Engineer: The site features a glutamate on a target loop, faced by arginines from a nanobody. The target is a DUF1667 domain-containing protein from Eubacteriales, possibly just one domain of it.

Target sequence: MEKKELICVGCPLGCVVNVELEEGVIKNISGYSCKRGVTYAQKEITNPARIVTSTIKVEGGEKPLVSVKTKQNVPKNSIFQCMDDIRNVVARAPITAGDVLIENVAETGVEVVATKDVGIDVGTST

Starting nanobody: QVQLVESGGGLVQAEGSLRLSCLVSGDSFSKSYLGWYRQAPGKQREFVARITDHGTEIYADSVRGRFTISKDNSKKTLYLQMGSLQPEDTAVYYCRLDSSLDYWGQGTQVTVSS

A model of the two together, with the target as the first chain:
Amino acid sequence: MEKKELICVGCPLGCVVNVELEEGVIKNISGYSCKRGVTYAQKEITNPARIVTSTIKVEGGEKPLVSVKTKQNVPKNSIFQCMDDIRNVVARAPITAGDVLIENVAETGVEVVATKDVGIDVGTST
Amino acid sequence: QVQLVESGGGLVQAEGSLRLSCLVSGDSFSKSYLGWYRQAPGKQREFVARITDHGTEIYADSVRGRFTISKDNSKKTLYLQMGSLQPEDTAVYYCRLDSSLDYWGQGTQVTVSS
């Protein structure tokens, strides 16, 4: 049983909201004075967010992978799906930094963008 | 106003090929991300391929090496060249234009027989 204490910003009284979790699942919310406190606690606990950085496979490029990042924070509970989505696509060179390679990663509405250029693999010919 | 019209679907035997076309009316073609999605019966719509405004091609790993996306800016037409088709590729294929608004075509049926 994990316990967290939050201060609700949706109420002028600044109520202290206590949240009890078991294996990341909210089991109890208490200490609130109104429904806004409950909604705030659910959102804050269930939707911590971060930028995800990774690589996407590249075909025909001077490098076999291109560095990517999510353009915005994604929910922590979506990170595994984000990585799965990233693993399941391939980009064909050339790639320009800023290109949107995935437009709605893990159904979050967040874009995944290239952070580096990857040029076409130009072999030496004779 | 943007309209997307797909064509080129049909029935083809396994290991066969089809070329889908999507004619885009409106001003946004060359500045937009363009793509193909598909939906098999009883499944969610899934990503197939996208071409960026810079010409970068992105593919689902499941179609890697078999499908090629391209576009012709002068004809405002998006293409999907599908090769080595398998029964698992059977679906309704949708053209998508992603700009300030999200536009979809009506879909074209592709059926791959074994």

How do they meet?

Analyst: Every structure and outcome here is a model's prediction, with no laboratory measurement behind it. The glutamate is target E103, which forms salt bridges with binder R50 and R96. The binder's CDR2 runs along the target strand from V89 to R92 and reaches the loop around D99. Numbering is sequential along each chain, with no antibody scheme. Each round edits the parent sequence, meaning the best binder so far.

Engineer: The first round is I58D+Y59M+R96G. What do the original residues touch?

Analyst: In CDR2, I58 rests against target V89, A91 and L101, and Y59 forms a backbone hydrogen bond with target V90. R96, in CDR3, pairs with target E103. The result is a large predicted loss, with no reliable placement of the binder. Putting a charge on a hydrophobic patch and removing a salt bridge could both contribute.

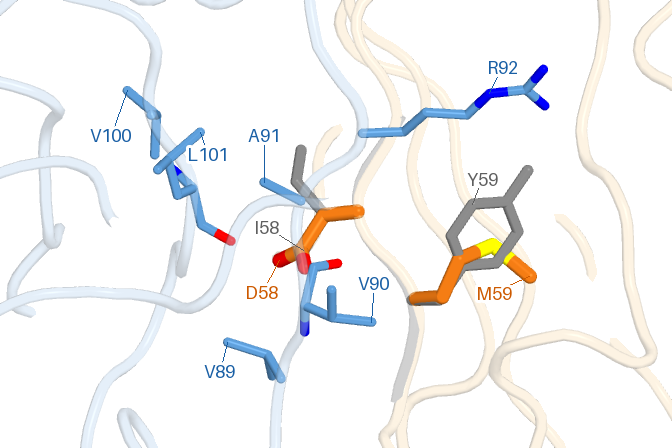
I58D+Y59M overlaid on the parent pose near target V89, A91 and L101, with old side chains gray, new ones orange and target residues blue. Here and below, any dashes link polar atoms that lie close in one sampled model; only those that persist from model to model count as bonds in the text.

Engineer: What about R50S+Y59D+R96Q?

Analyst: R50, in CDR2, lies against target E103, pairs with its charge and hydrogen-bonds to the backbone of target L101. Y59 meets target V90, and R96 also pairs with E103. Again the predicted loss is large and the pose uncertain. Stripping away the glutamate's positive partners is a plausible cause.

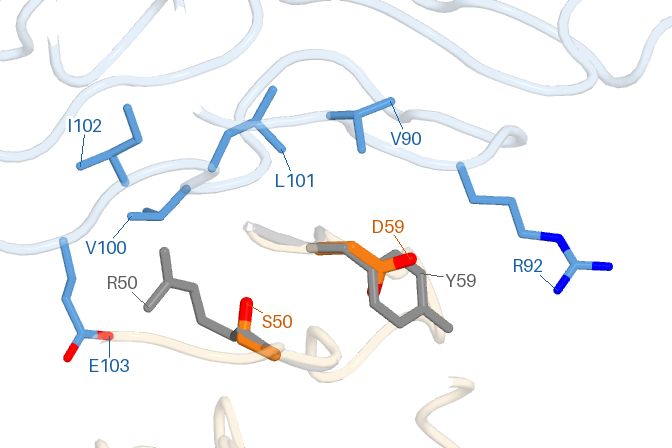
R50S+Y59D overlaid on the parent pose near target V90, L101 and E103.

Engineer: And Y59F alone, where the tyrosine has its backbone bond to target V90?

Analyst: The prediction is essentially unchanged, so the parent sequence stays. F59 keeps that bond and also leans on target R92. The tyrosine's hydroxyl appears dispensable.

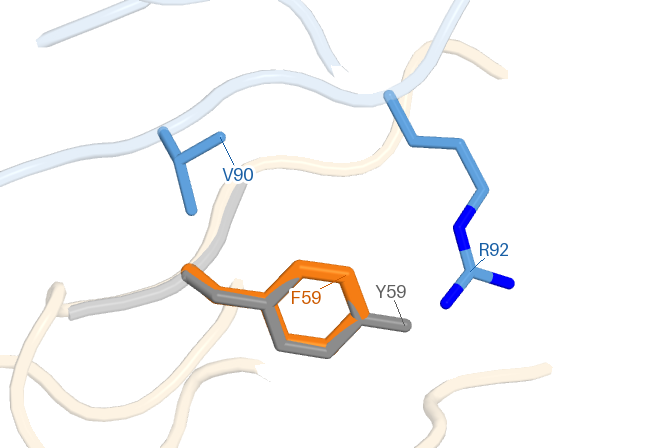
Y59F beside target V90 and R92.

Engineer: I58F changes the residue resting on target V89, A91 and L101. How does it fare?

Analyst: It brings a large predicted loss, and no trustworthy pose emerges. Phenylalanine is still hydrophobic, so the likely trouble is shape: a ring may not fit where the chains lie so close.

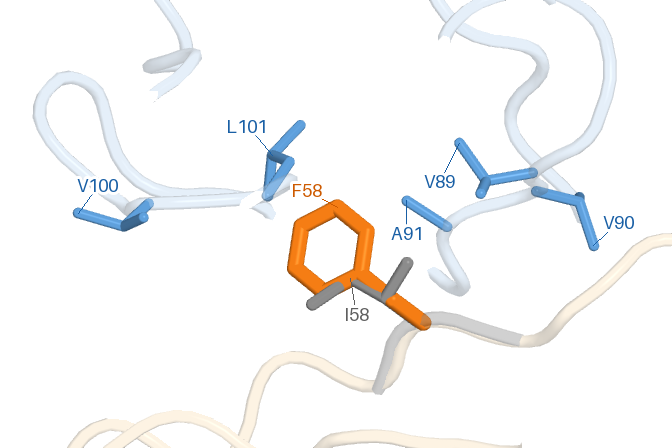
I58F overlaid on the parent pose near target V89, A91 and L101.

Engineer: Next is T56M+I58Y+R96H.

Analyst: T56, in CDR2, hydrogen-bonds to target D99 and the backbone of target P94. I58 covers the hydrophobic patch, and R96 pairs with target E103. The predicted loss is large, with the binding mode unresolved. A ring at 58 may be enough to explain it, though T56's hydroxyl and R96's dependable charge also disappear.

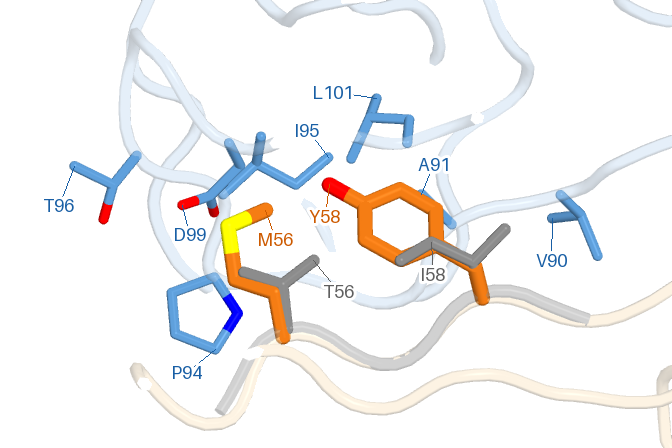
T56M+I58Y overlaid on the parent pose near target P94, D99 and L101.

Engineer: What happens with I58Y+Y59L+D98N?

Analyst: I58 and Y59 lie along the target strand, while D98, in CDR3, puts a negative charge near target E103. Together the edits give a large predicted loss and no dependable pose. Neutralizing D98 should ease repulsion, but any benefit may be swamped by the bulk at 58.

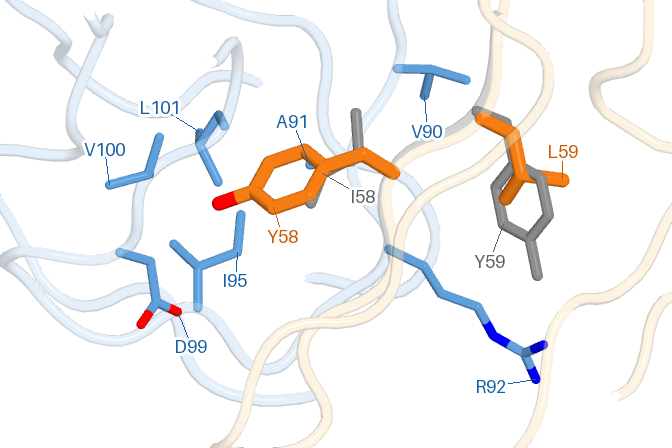
I58Y+Y59L overlaid on the parent pose near target V90, A91 and L101.

Engineer: How about Y33G+R50Q+Y59F?

Analyst: Y33, in CDR1, sits against target V100. R50 holds target L101 and E103, and Y59 bonds to target V90. A large predicted loss follows, leaving the placement unclear. Since Y59F is neutral alone, suspicion falls on the missing side chain at 33, the missing charge at 50, or both.

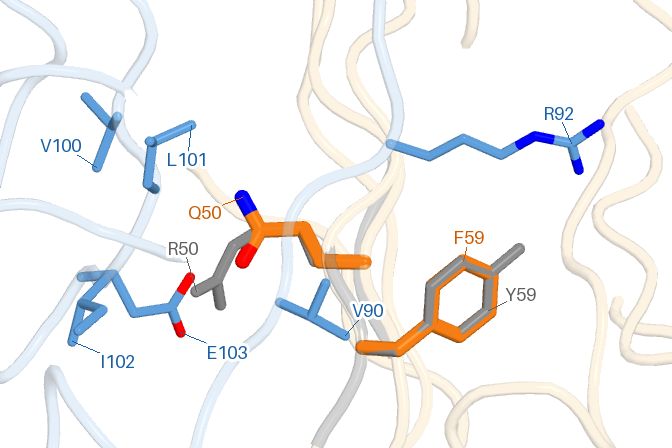
R50Q+Y59F overlaid on the parent pose near target V90, L101 and E103.

Engineer: R50H+I58L+R96K changes the arginines at target E103 and the isoleucine on the patch. What comes of it?

Analyst: A large predicted loss, without a credible pose. Similar residues need not be interchangeable: histidine is shorter than arginine and mostly neutral, lysine offers fewer hydrogen bonds, and leucine branches differently from isoleucine. Which difference matters is unresolved.

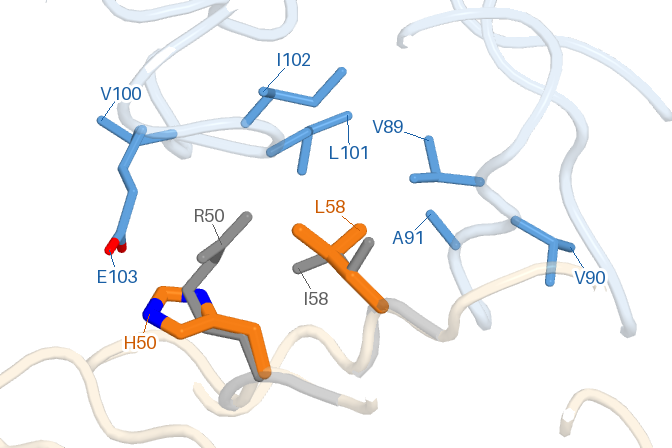
R50H+I58L overlaid on the parent pose near target A91, L101 and E103.

Engineer: What does R96W do alone, in place of that salt bridge to target E103?

Analyst: This edit suffices for a large predicted loss, and the binder has no settled position. The lost charge pairing probably matters, although tryptophan's bulk could also interfere.

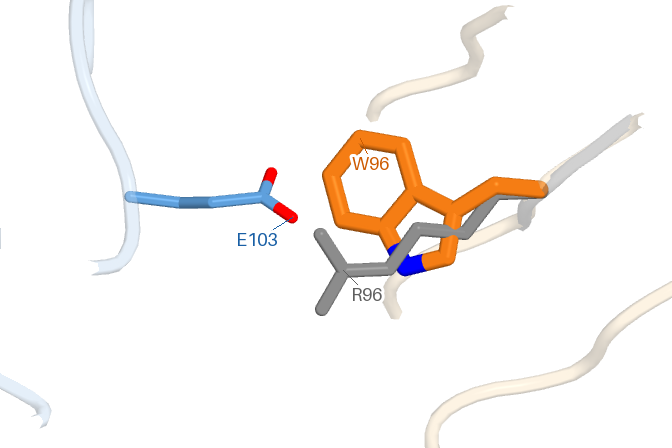
R96W overlaid on the parent pose near target E103.

Engineer: Then Y33L+H54Y?

Analyst: Y33 contacts target V100, and H54, in CDR2, hydrogen-bonds to target D99. The pair produces a large predicted loss with no convincing pose. Tyrosine may be too long to reproduce the histidine's bond, or leucine may fit V100 poorly.

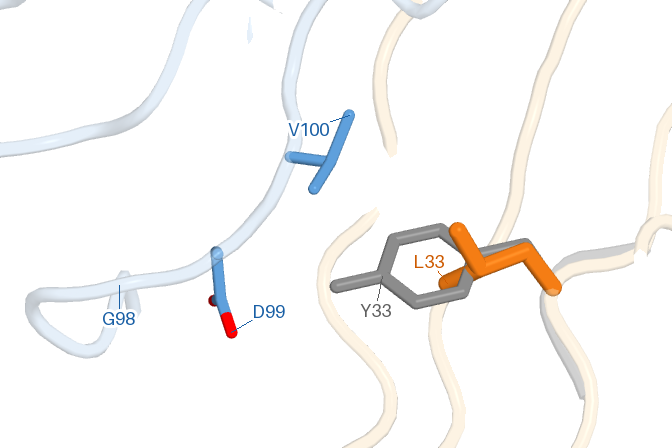
Y33L overlaid on the parent pose near target D99 and V100.

Engineer: Where does Y59L+R96N+D98Y land?

Analyst: Y59 bonds to target V90, while R96 attracts target E103 and D98 places a like charge near it. This is a predicted loss, milder than the earlier ones, though the pose remains uncertain. Losing R96 is a likely cost. The contacts don't explain the smaller drop.

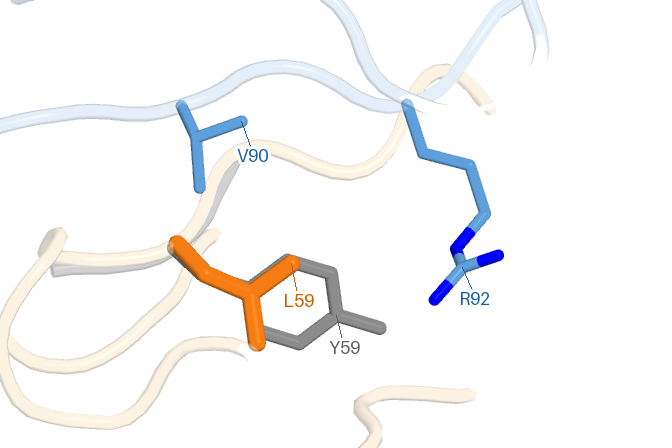
Y59L beside target V90 and R92.

Engineer: And R50N+T52V+T56S?

Analyst: R50 engages target L101 and E103, T52 in CDR2 only grazes target D99 and V100, and T56 bonds to target P94 and D99. The model gives a large predicted loss and cannot place the binder with confidence. Serine retains a hydroxyl, so I suspect the short, uncharged asparagine more, but it is not tested alone.

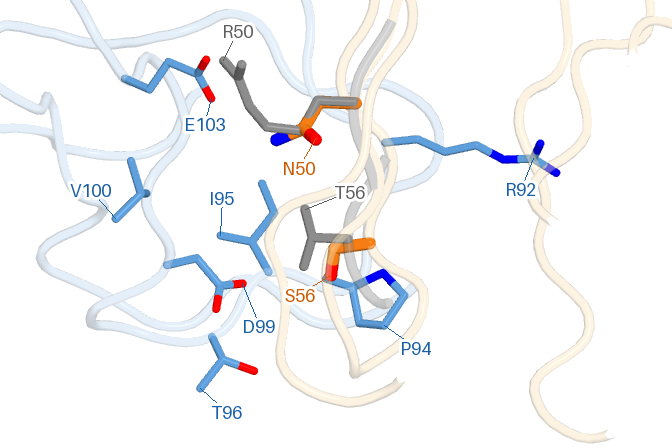
R50N+T56S overlaid on the parent pose near target P94, D99 and E103.

Engineer: What about E57W?

Analyst: E57, in CDR2, lies against target R92, joined to it by a backbone hydrogen bond and a salt bridge. Replacing it causes a large predicted loss, with no firm pose. Tryptophan can stack on arginine, but apparently that cannot replace the charge pairing here, or the ring does not fit.

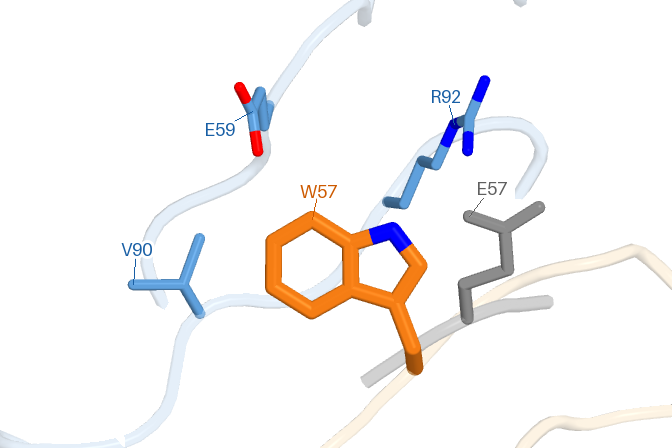
E57W beside target E59, V90 and R92.

Engineer: Take R50E+H54F+I58F.

Analyst: R50 pairs with target E103, H54 bonds to target D99, and I58 fills the patch by target L101. The outcome is a large predicted loss and an undetermined pose. I58F already does that alone. A negative charge facing E103 and a ring unable to hydrogen-bond with D99 probably offer no help.

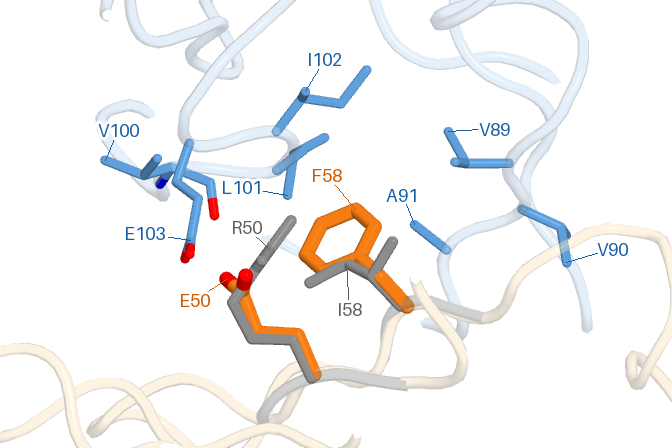
R50E+I58F overlaid on the parent pose near target A91, L101 and E103.

Engineer: How does Y59P fare, at the backbone contact with target V90?

Analyst: The predicted loss is large, and no reliable arrangement appears. Proline lacks an amide hydrogen and restricts the backbone, so it likely disrupts the strand pairing that phenylalanine preserves.

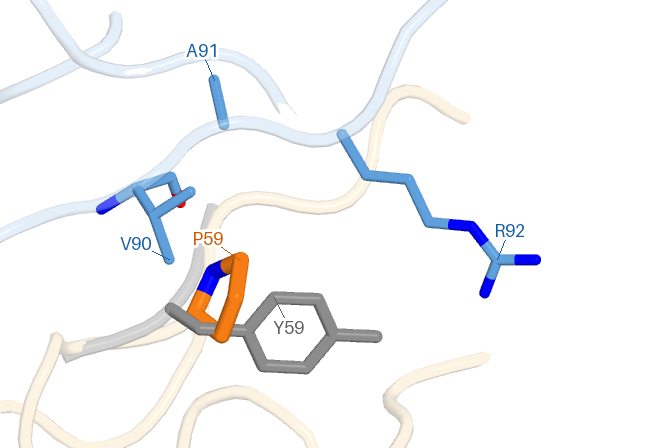
Y59P overlaid on the parent pose near target V90, A91 and R92.

Engineer: And I58V, against target V89, A91 and L101?

Analyst: That yields a predicted gain and becomes the parent sequence. V58 touches the same residues. Valine keeps isoleucine's strand-friendly branching with one carbon fewer, which may let the chains settle together more easily. A tight space would also account for the result with phenylalanine.

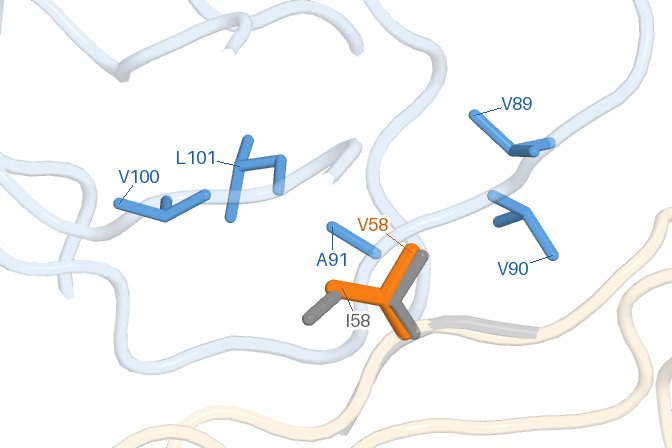
I58V beside target V89, A91 and L101.

Engineer: On that parent, what does S28T+D98S+D102S do?

Analyst: Binder S28 in CDR1 and D102 in CDR3 have no consistent target contact. D98 now presses against target E103, with its charge also near target E111. The combination is a predicted gain, and all three edits carry forward. S98 hydrogen-bonds to E103, while T28 and S102 still make no lasting contact. Trading repulsion for a hydrogen bond is the likeliest explanation, though D98S is not isolated.

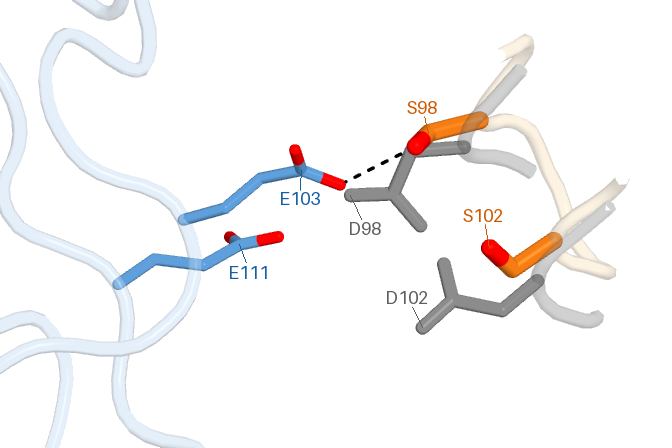
D98S+D102S with target E103 and E111.

Engineer: What about Y33M+Y59F?

Analyst: In this parent, Y33 rests on target V100 and hydrogen-bonds to its backbone, and Y59 has its backbone bond to target V90. A predicted gain results, so both edits are kept. M33 gives up the hydrogen bond but touches both V100 and E103 on the target, while F59 retains the V90 bond. Elsewhere, binder T52 gains a hydrogen bond to target D99, and V58 loses contact with target V89. Flexible methionine may follow the loop better, but Y59F was neutral only in an earlier parent, so the credit remains uncertain.

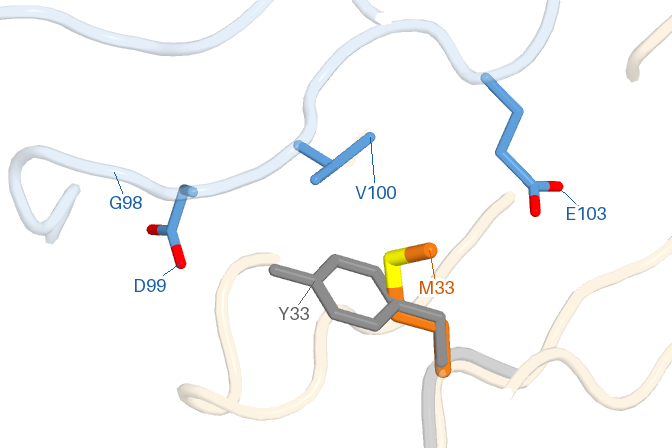
Y33M beside target D99, V100 and E103.

Engineer: Which design comes out best overall?

Analyst: This last one, carrying S28T+Y33M+I58V+Y59F+D98S+D102S. It shows a large predicted gain over the start, with a confidently modelled interface.

Final nanobody: QVQLVESGGGLVQAEGSLRLSCLVSGDTFSKSMLGWYRQAPGKQREFVARITDHGTEVFADSVRGRFTISKDNSKKTLYLQMGSLQPEDTAVYYCRLSSSLSYWGQGTQVTVSS

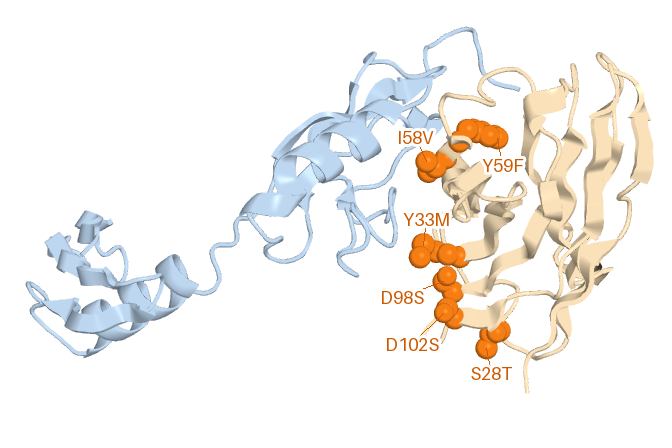
The final complex, with the target pale blue, the binder pale orange and side chains that differ from the start as orange spheres.

Engineer: So what does this target want from a binder?

Analyst: The predictions favor positive and hydrogen-bonding partners around target E103: binder R50, R96, Y37 and a small, neutral S98. Every variant replacing either arginine shows a predicted loss, although only R96 is changed alone.

Along the target strand, they favor an intact backbone pairing, with E57 opposite target R92, tyrosine or phenylalanine at 59 opposite target V90, and a compact valine at 58 against target L101. On the target loop, the modelled design gives D99 polar partners in binder T52, H54 and T56, and covers V100 with hydrophobic M33. Framework F47, D61 and R64 also make contact, but are untested.

The predictions argue against a ring at binder position 58, proline at 59, tryptophan at 57 or 96 and, less directly, acidic side chains near target E103.